Client: The target is a GNAT-family N-acetyltransferase from bacteria, and the sequence may be one domain of it. This family moves acetyl groups from acetyl-CoA onto other molecules. The binder is a 65-residue miniprotein.

Target sequence: MNSAAQDPYSTASTQTASSADPKIRPAELDDLKAIIAIYDYAIAHTTATFDTEPRSEESQRTWFNQHGEAYPLLVAQTEDQIVGWAALSPWSDRCSYKTTAEVSIYIEKGHQGRGTGTRLMEALLKAGRQAGLHSAVARIVEGNPASIHLHEKAGFRKGGVMQEAGYKFGCYLDVIIMEKLLDGSRK

Starting binder, the first baseline: MSYLKLFETPQERELAKAAEKLIRAIQENRGDPELRARNLEELQKVVDALKSPGFEAIYQRLRAQ

In silico complex, binder last:
Amino acid sequence: MNSAAQDPYSTASTQTASSADPKIRPAELDDLKAIIAIYDYAIAHTTATFDTEPRSEESQRTWFNQHGEAYPLLVAQTEDQIVGWAALSPWSDRCSYKTTAEVSIYIEKGHQGRGTGTRLMEALLKAGRQAGLHSAVARIVEGNPASIHLHEKAGFRKGGVMQEAGYKFGCYLDVIIMEKLLDGSRK
Amino acid sequence: MSYLKLFETPQERELAKAAEKLIRAIQENRGDPELRARNLEELQKVVDALKSPGFEAIYQRLRAQ
């Protein structure tokens, strides 16, 4: 489920009556349906994820249960609507990577461009530091300058480009690797 | 193909199938400029109707080549 590429830019034209600043909080099981709905839009309509199939309910629940104090999953909520989510997920099942996590962040269509991504990212990285995570990695598909900017603003730097690493919608796509040490270097 | 069931209507699903097929054809027929131009023109119409940011970004990249 992990993709670091987001397209958070919509100029903030949709200011509904309920558009107060979202509350950022840990996700609960009741949020999962909304989280998946946001992700399914990205599967069908964007290159922000290389997933090409909706996940089964069992797979969704398993993914949700991988998160908690050690691997944070947060939601942004306005009144009763989840408008975004962000996660730090295990980078690898190899034990030496246990303090390295991959960033995923997704904003509901129509709520992009309102600073929600920035607030989610800041809260997520704080929760990751508190959880003892040391390194955060993002994979961002080419053609997403808003996501690059969001990560740069959060202190990530570009670490490389995986040329033509993805294939979606009939097209090969480059993946940009961005990295941040959450508590600075320990060398 | 599995992402197709995430579209709300059969019409949107057909547009997505057409877009992907055109994207592949444009890349496979690089040596035929007239066919490429016709396929790009058709892709533009399909992508405009589908209103999916991912397909739009790919169209713009192919057009610039």

Where does the binder sit?

Consultant: On a patch built from several parts of the target. One helix supplies Asp40, Ile43, Ala44 and His45, and the loops after it supply Thr52, Glu53 and Pro54. Beyond those lie Glu142, Phe169, Gly170, Cys171 and Tyr172. The binder reaches them with an early loop (residues 2 to 7), its first helix (20 to 27), and the stretch from Ser52 into its third helix, ending at Arg61. Keep in mind that the structures and every change in binding are computed; none has been measured.

Client: The first candidate carries L6I, S52T and R61I. Could these substitutions cost the binder some of its grip on the target?

Consultant: Yes, the predicted grip loosens, and the baseline stays. Leu6 in the loop covers the target's Asp40, Ile43, Ala44 and Pro54, while Ile6 touches only Ala44 and His45. Thr52 still rests on His45 but without the hydrogen bond Ser52 made. Arg61, on the third helix, has a salt bridge with Glu142. Ile61 carries no charge, so losing that pairing probably hurts, though the three changes can't be separated.

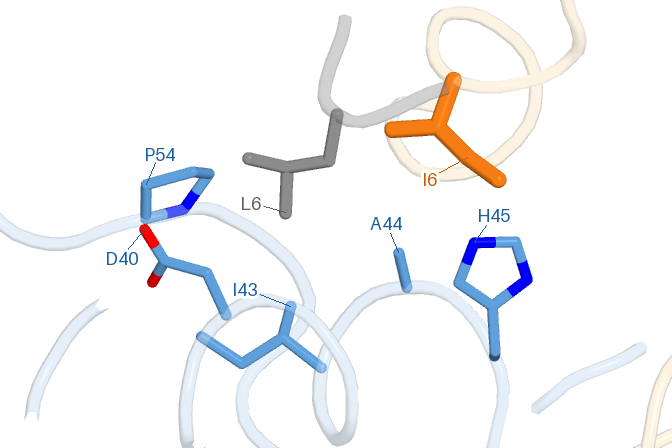
L6I, with the old side chain in gray, the new one in orange, and the target's Asp40, Ile43, Ala44, His45 and Pro54 in blue. Here and below, any dashes link polar atoms that lie close in one sampled model; some don't hold up in repeat predictions, and the text doesn't count them.

Client: Next is P53S alone, at the start of the third helix. Will it let the binder engage the target more strongly?

Consultant: No, far less strongly, by prediction, so the baseline holds. Pro53 rests against the target's His45. With Ser53 the model no longer finds a dependable placement. Serine is smaller and more polar, which plausibly leaves less to pack on His45. As the only change, it carries the whole loss.

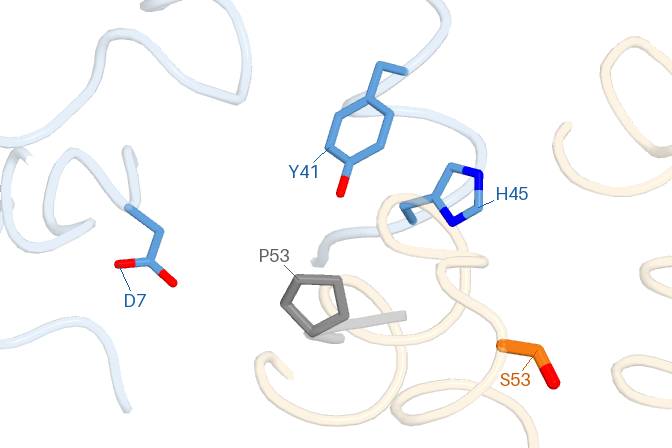
P53S laid onto the earlier design's pose, with the target's Asp7, Tyr41 and His45.

Client: Another candidate pairs S2A in the loop with R61E on the third helix. Is that likely to be harmful to binding?

Consultant: Yes, likely very harmful, and it is not carried forward. In the baseline, Ser2 touches the target's Glu53, and Arg61 pairs with Glu142 while its side chain also hydrogen-bonds to the backbone of Tyr172. Neither replacement is placed with confidence. Glu61 would set a negative charge near the negative Glu142, a likely source of trouble, but S2A may contribute.

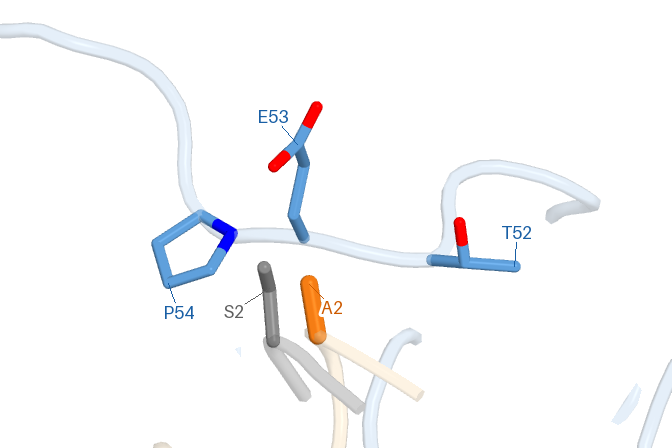
S2A, with the target's Thr52, Glu53 and Pro54.

Client: I'm curious whether L6F with F7A, neighbors in the loop, leaves the target bound more firmly than the baseline does.

Consultant: No, much less firmly, according to the model, and the baseline is unchanged. Leu6 covers Asp40, Ile43, Ala44 and Pro54, and Phe7 lies against Ala44 and His45. After the swap, neither position has a trustworthy pose. Ala7 is too small to replace the aromatic surface of Phe7, which may matter, but the share due to each substitution is unknown.

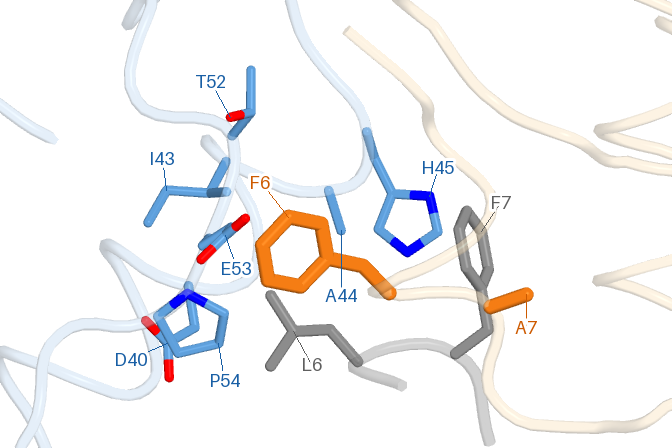
L6F and F7A, with the target's Asp40, Ile43, Ala44, His45, Thr52, Glu53 and Pro54.

Client: Now I23N, on the first helix, together with S52A, just before the third. Could they cost the binder some of its grip?

Consultant: Yes, a great deal of it, in the predictions, so the baseline stays put. Ile23 packs on the target's Gly170, and Ser52 both touches and hydrogen-bonds to His45. The model can't place either new residue reliably. Asn23 brings polarity where a greasy side chain had been, a possible cause, but this candidate alone can't tell it apart from the loss of the Ser52 hydrogen bond.

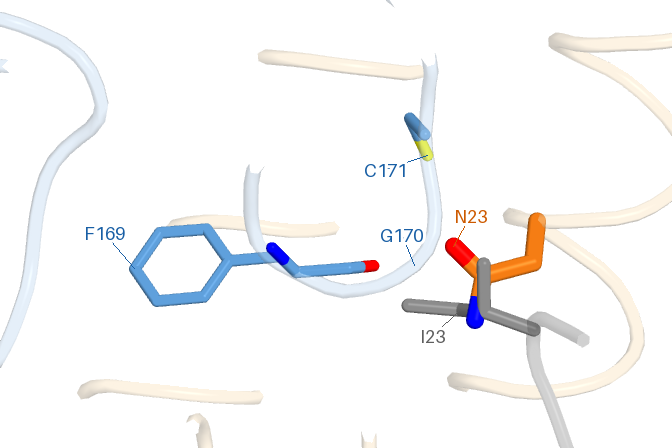
I23N, with the target's Phe169, Gly170 and Cys171.

Client: Will F7S plus P53Q let the binder engage the target more strongly?

Consultant: No, the modelled binding is far weaker, and the baseline remains. Phe7 and Pro53 both lie against the target's His45, and Phe7 touches Ala44 too. Both replacements are polar, and the interface is no longer predicted with confidence. P53S had already failed on its own, so position 53 may well be part of the problem. How much F7S adds is open.

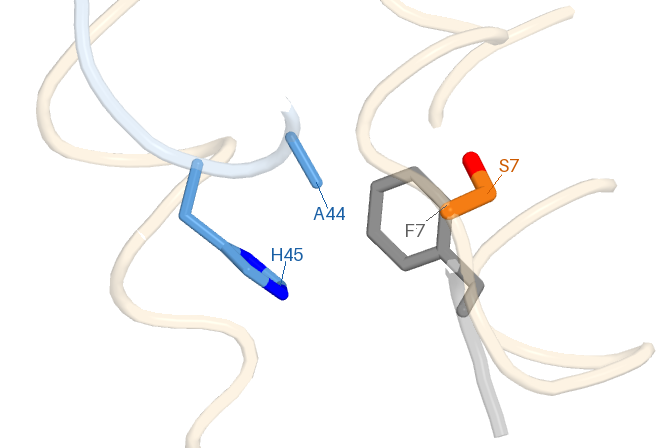
F7S laid onto the earlier design's pose, with the target's Ala44 and His45.

Client: What about I58L, a single substitution on the third helix? Is it likely to be harmful?

Consultant: Yes, it is predicted to be harmful, though less drastically than the last few, and the baseline is kept. Ile58 packs on the target's Phe169 and Cys171, and Leu58 packs on the same two. The contacts therefore don't explain the drop. All one can say is that the model prefers isoleucine here.

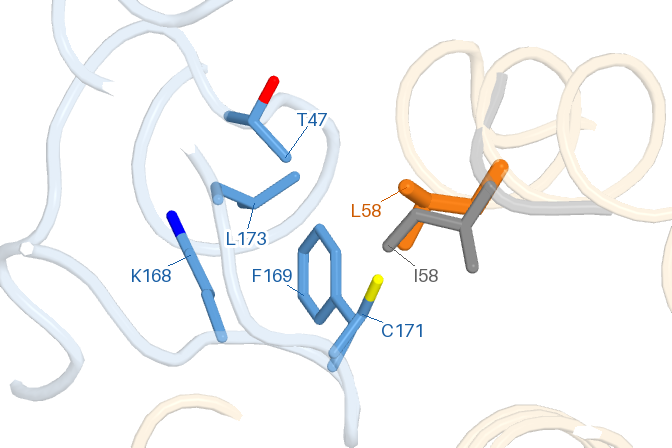
I58L, with the target's Thr47, Lys168, Phe169, Cys171 and Leu173.

Client: The next candidate combines Y3W in the loop and E20V on the first helix. Does it hold the target more firmly than the baseline does?

Consultant: Yes, more firmly, by prediction, and it becomes the new baseline. Trp3 keeps the backbone-to-backbone hydrogen bond with Thr52 and the packing on Phe169, trading contact with Ala44 for contact with Thr52. Val20 packs on Phe169, as Glu20 did, but without a charge, which probably suits that aromatic ring better. Arg24 also gains a hydrogen bond to Tyr167. Which substitution helps more is not resolved.

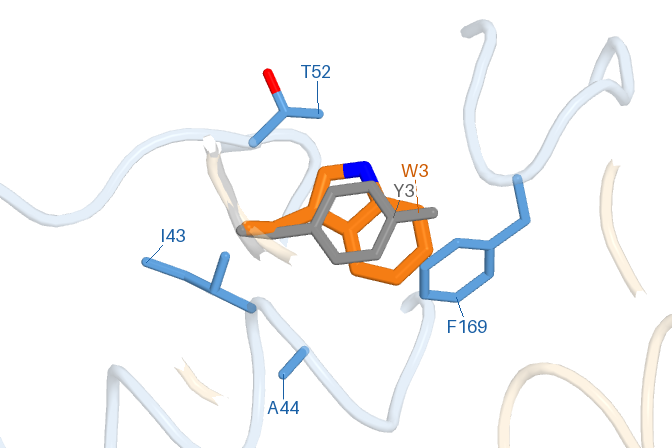
Y3W, with the target's Ile43, Ala44, Thr52 and Phe169.

Client: On that new baseline, could R61K cost the binder some of its grip?

Consultant: No, the predicted grip tightens, and R61K is carried forward. Lys61 gives up the hydrogen bond Arg61 made to the backbone of Tyr172. It keeps the salt bridge with Glu142 and now packs on Cys171 as well. Retaining the positive charge is the likely common thread, since both uncharged Ile61 and negative Glu61 appeared in weaker candidates.

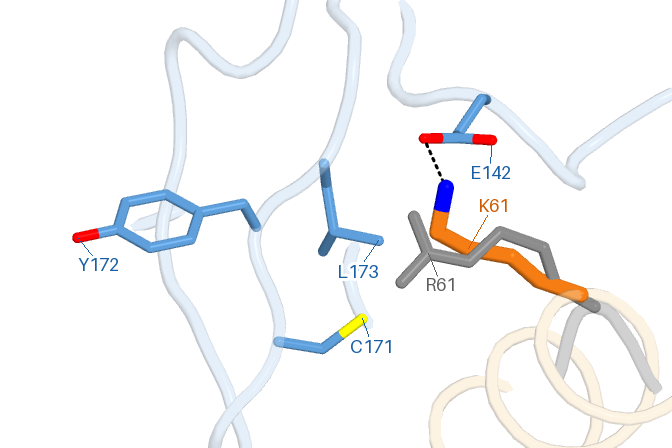
R61K, with the target's Glu142, Cys171, Tyr172 and Leu173.

Client: Then W3F with V20R, both at positions changed earlier. Will they let the binder engage more strongly?

Consultant: No, far less strongly, the model suggests, and the baseline stands. Trp3 packs on the target's Thr52 and Phe169, and Val20 on Phe169. Neither Phe3 nor Arg20 gets a confident position. Arg20 puts a charge back beside Phe169, and Phe3 is a smaller aromatic than tryptophan. Either could matter, and the pair doesn't say which.

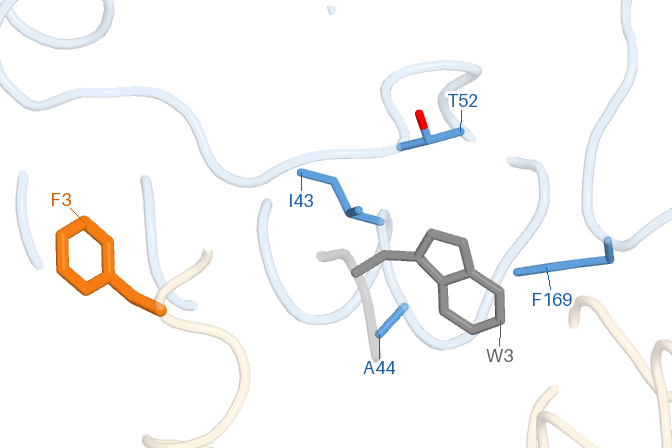
W3F laid onto the earlier design's pose, with the target's Ile43, Ala44, Thr52 and Phe169.

Client: Is F7Y in the loop, joined by Q60E on the third helix, likely to be harmful?

Consultant: No, likely neutral, so the baseline is not replaced. Tyr7 keeps the packing on Ala44 and His45, and its side chain adds a hydrogen bond to the backbone of Ala44. Trp3 picks up contact with Ala44 too. Position 60 has no steady contact with the target before or after. The extra contacts bring no predicted gain.

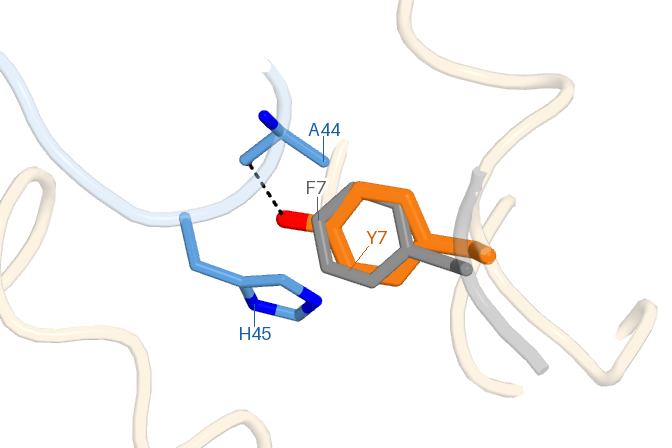
F7Y, with the target's Ala44 and His45.

Client: I'd value your view on S2K, L6N and G54S together. Is the target bound more firmly than by the baseline?

Consultant: No, far less firmly, in the predictions, and the baseline is retained. Lys2 and Asn6 hold no steady contact, so Leu6's broad packing is gone. Gly54, on the third helix, had a backbone-to-backbone hydrogen bond with His45. Ser54 instead bonds and packs at Thr47 and touches Thr46, while Ser52 and Pro53 lose His45. Polar Asn6 is a poor match for Leu6's greasy contacts, a likely part of the loss, but the three changes remain entangled.

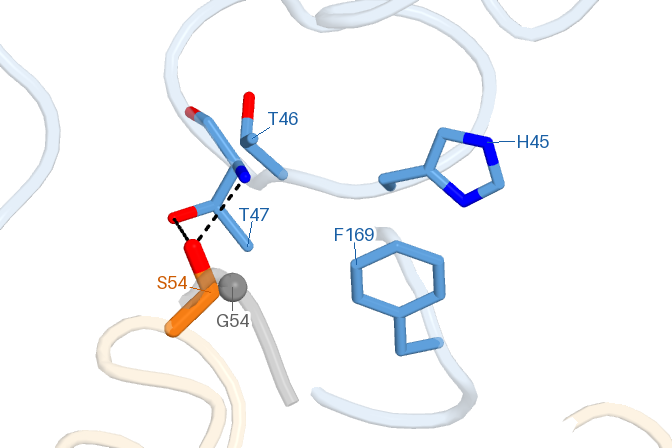
G54S, with the target's His45, Thr46, Thr47 and Phe169.

Client: Here is F7Y by itself. Could it cost the binder some of its grip?

Consultant: No, the predicted grip stays about as before, and the baseline does too. Tyr7 again packs on Ala44 and His45, with its side chain hydrogen-bonded to the backbone of Ala44. Phenylalanine and tyrosine are both aromatic, which probably explains why they are interchangeable here.

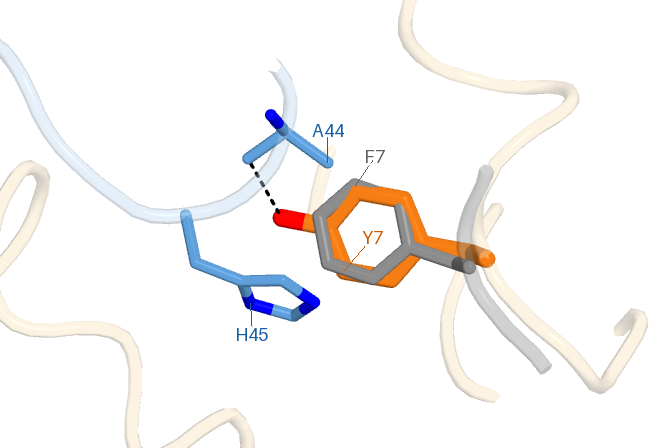
F7Y as a single substitution, with the target's Ala44 and His45.

Client: Will G54S with F55L, side by side on the third helix, let the binder engage more strongly?

Consultant: No, much less strongly, by prediction, and the baseline survives. Gly54 shares its backbone hydrogen bond with His45, and Phe55 packs on the target's Phe169. Neither new residue is confidently placed. Leu55 lacks an aromatic ring to set against Phe169, a possible factor, but G54S is tangled up in the result.

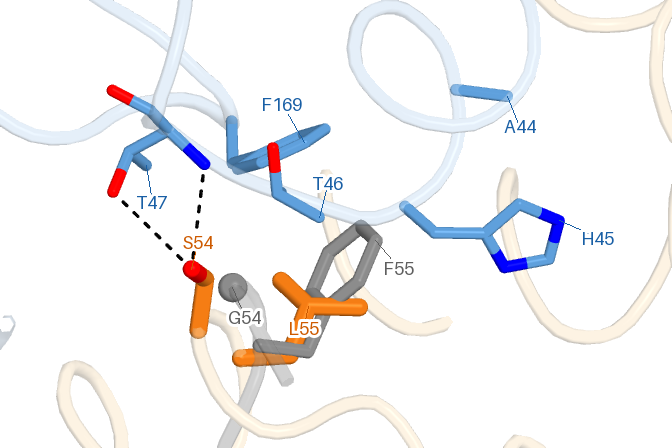
G54S and F55L, with the target's Ala44, His45, Thr46, Thr47 and Phe169.

Client: And M1Q, F7Y and S52A together: likely harmful?

Consultant: No, likely beneficial, and this candidate becomes the baseline. Gln1 only grazes Glu53. Tyr7 adds its side-chain bond to the backbone of Ala44, and Trp3 gains contact with Ala44. Ala52 still packs on His45 despite losing Ser52's hydrogen bond, so that bond seems dispensable. F7Y alone was neutral, so the gain probably involves M1Q, S52A or the combination; the contacts don't settle which.

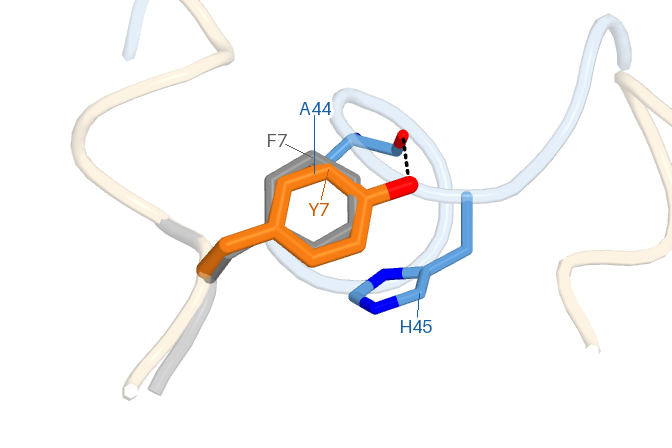
F7Y, with the target's Ala44 and His45.

Client: So which design ends up best?

Consultant: That last one, predicted to bind far better than the starting design. It carries M1Q, Y3W, F7Y, E20V, S52A and R61K.

Final binder: QSWLKLYETPQERELAKAAVKLIRAIQENRGDPELRARNLEELQKVVDALKAPGFEAIYQKLRAQ

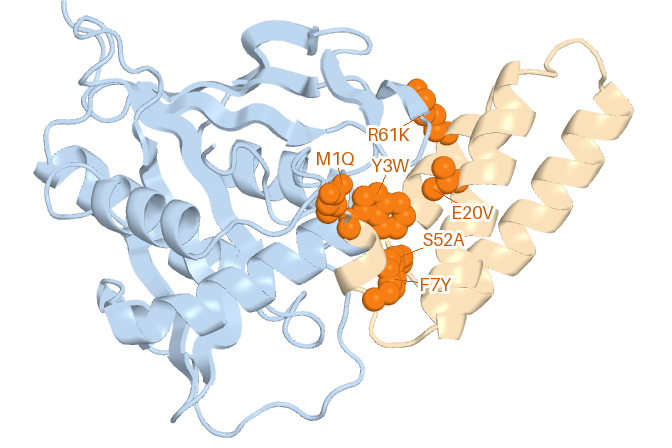
The whole final complex, with the target in pale blue, the binder in pale orange, and the side chains that differ from the start as orange spheres.

Client: What does this target want from a binder?

Consultant: The predictions favor a greasy, partly aromatic surface with one positive charge at its edge. In the loop, they favor leucine at 6, since isoleucine, phenylalanine and asparagine all came in weaker candidates, though never alone. Position 7 wants an aromatic, with tyrosine and phenylalanine about equal. Tryptophan at 3 and valine at 20 look good against Phe169, but they were tested only as a pair.

Proline at 53 has the clearest support beside His45, and isoleucine at 58 is preferred over leucine. Glycine at 54 and phenylalanine at 55 look worth keeping, with less certainty, because their replacements came in company. Alanine is acceptable at 52. At 61, keep a positive charge facing Glu142, with lysine ahead of arginine.

What to avoid is a negative charge near Glu142, and probably polar side chains at 6 and 23 or a charge at 20. Extra hydrogen bonds are no guarantee either: Tyr7 gained one without improving the prediction, and Ser54 gained some in a candidate that fell far behind.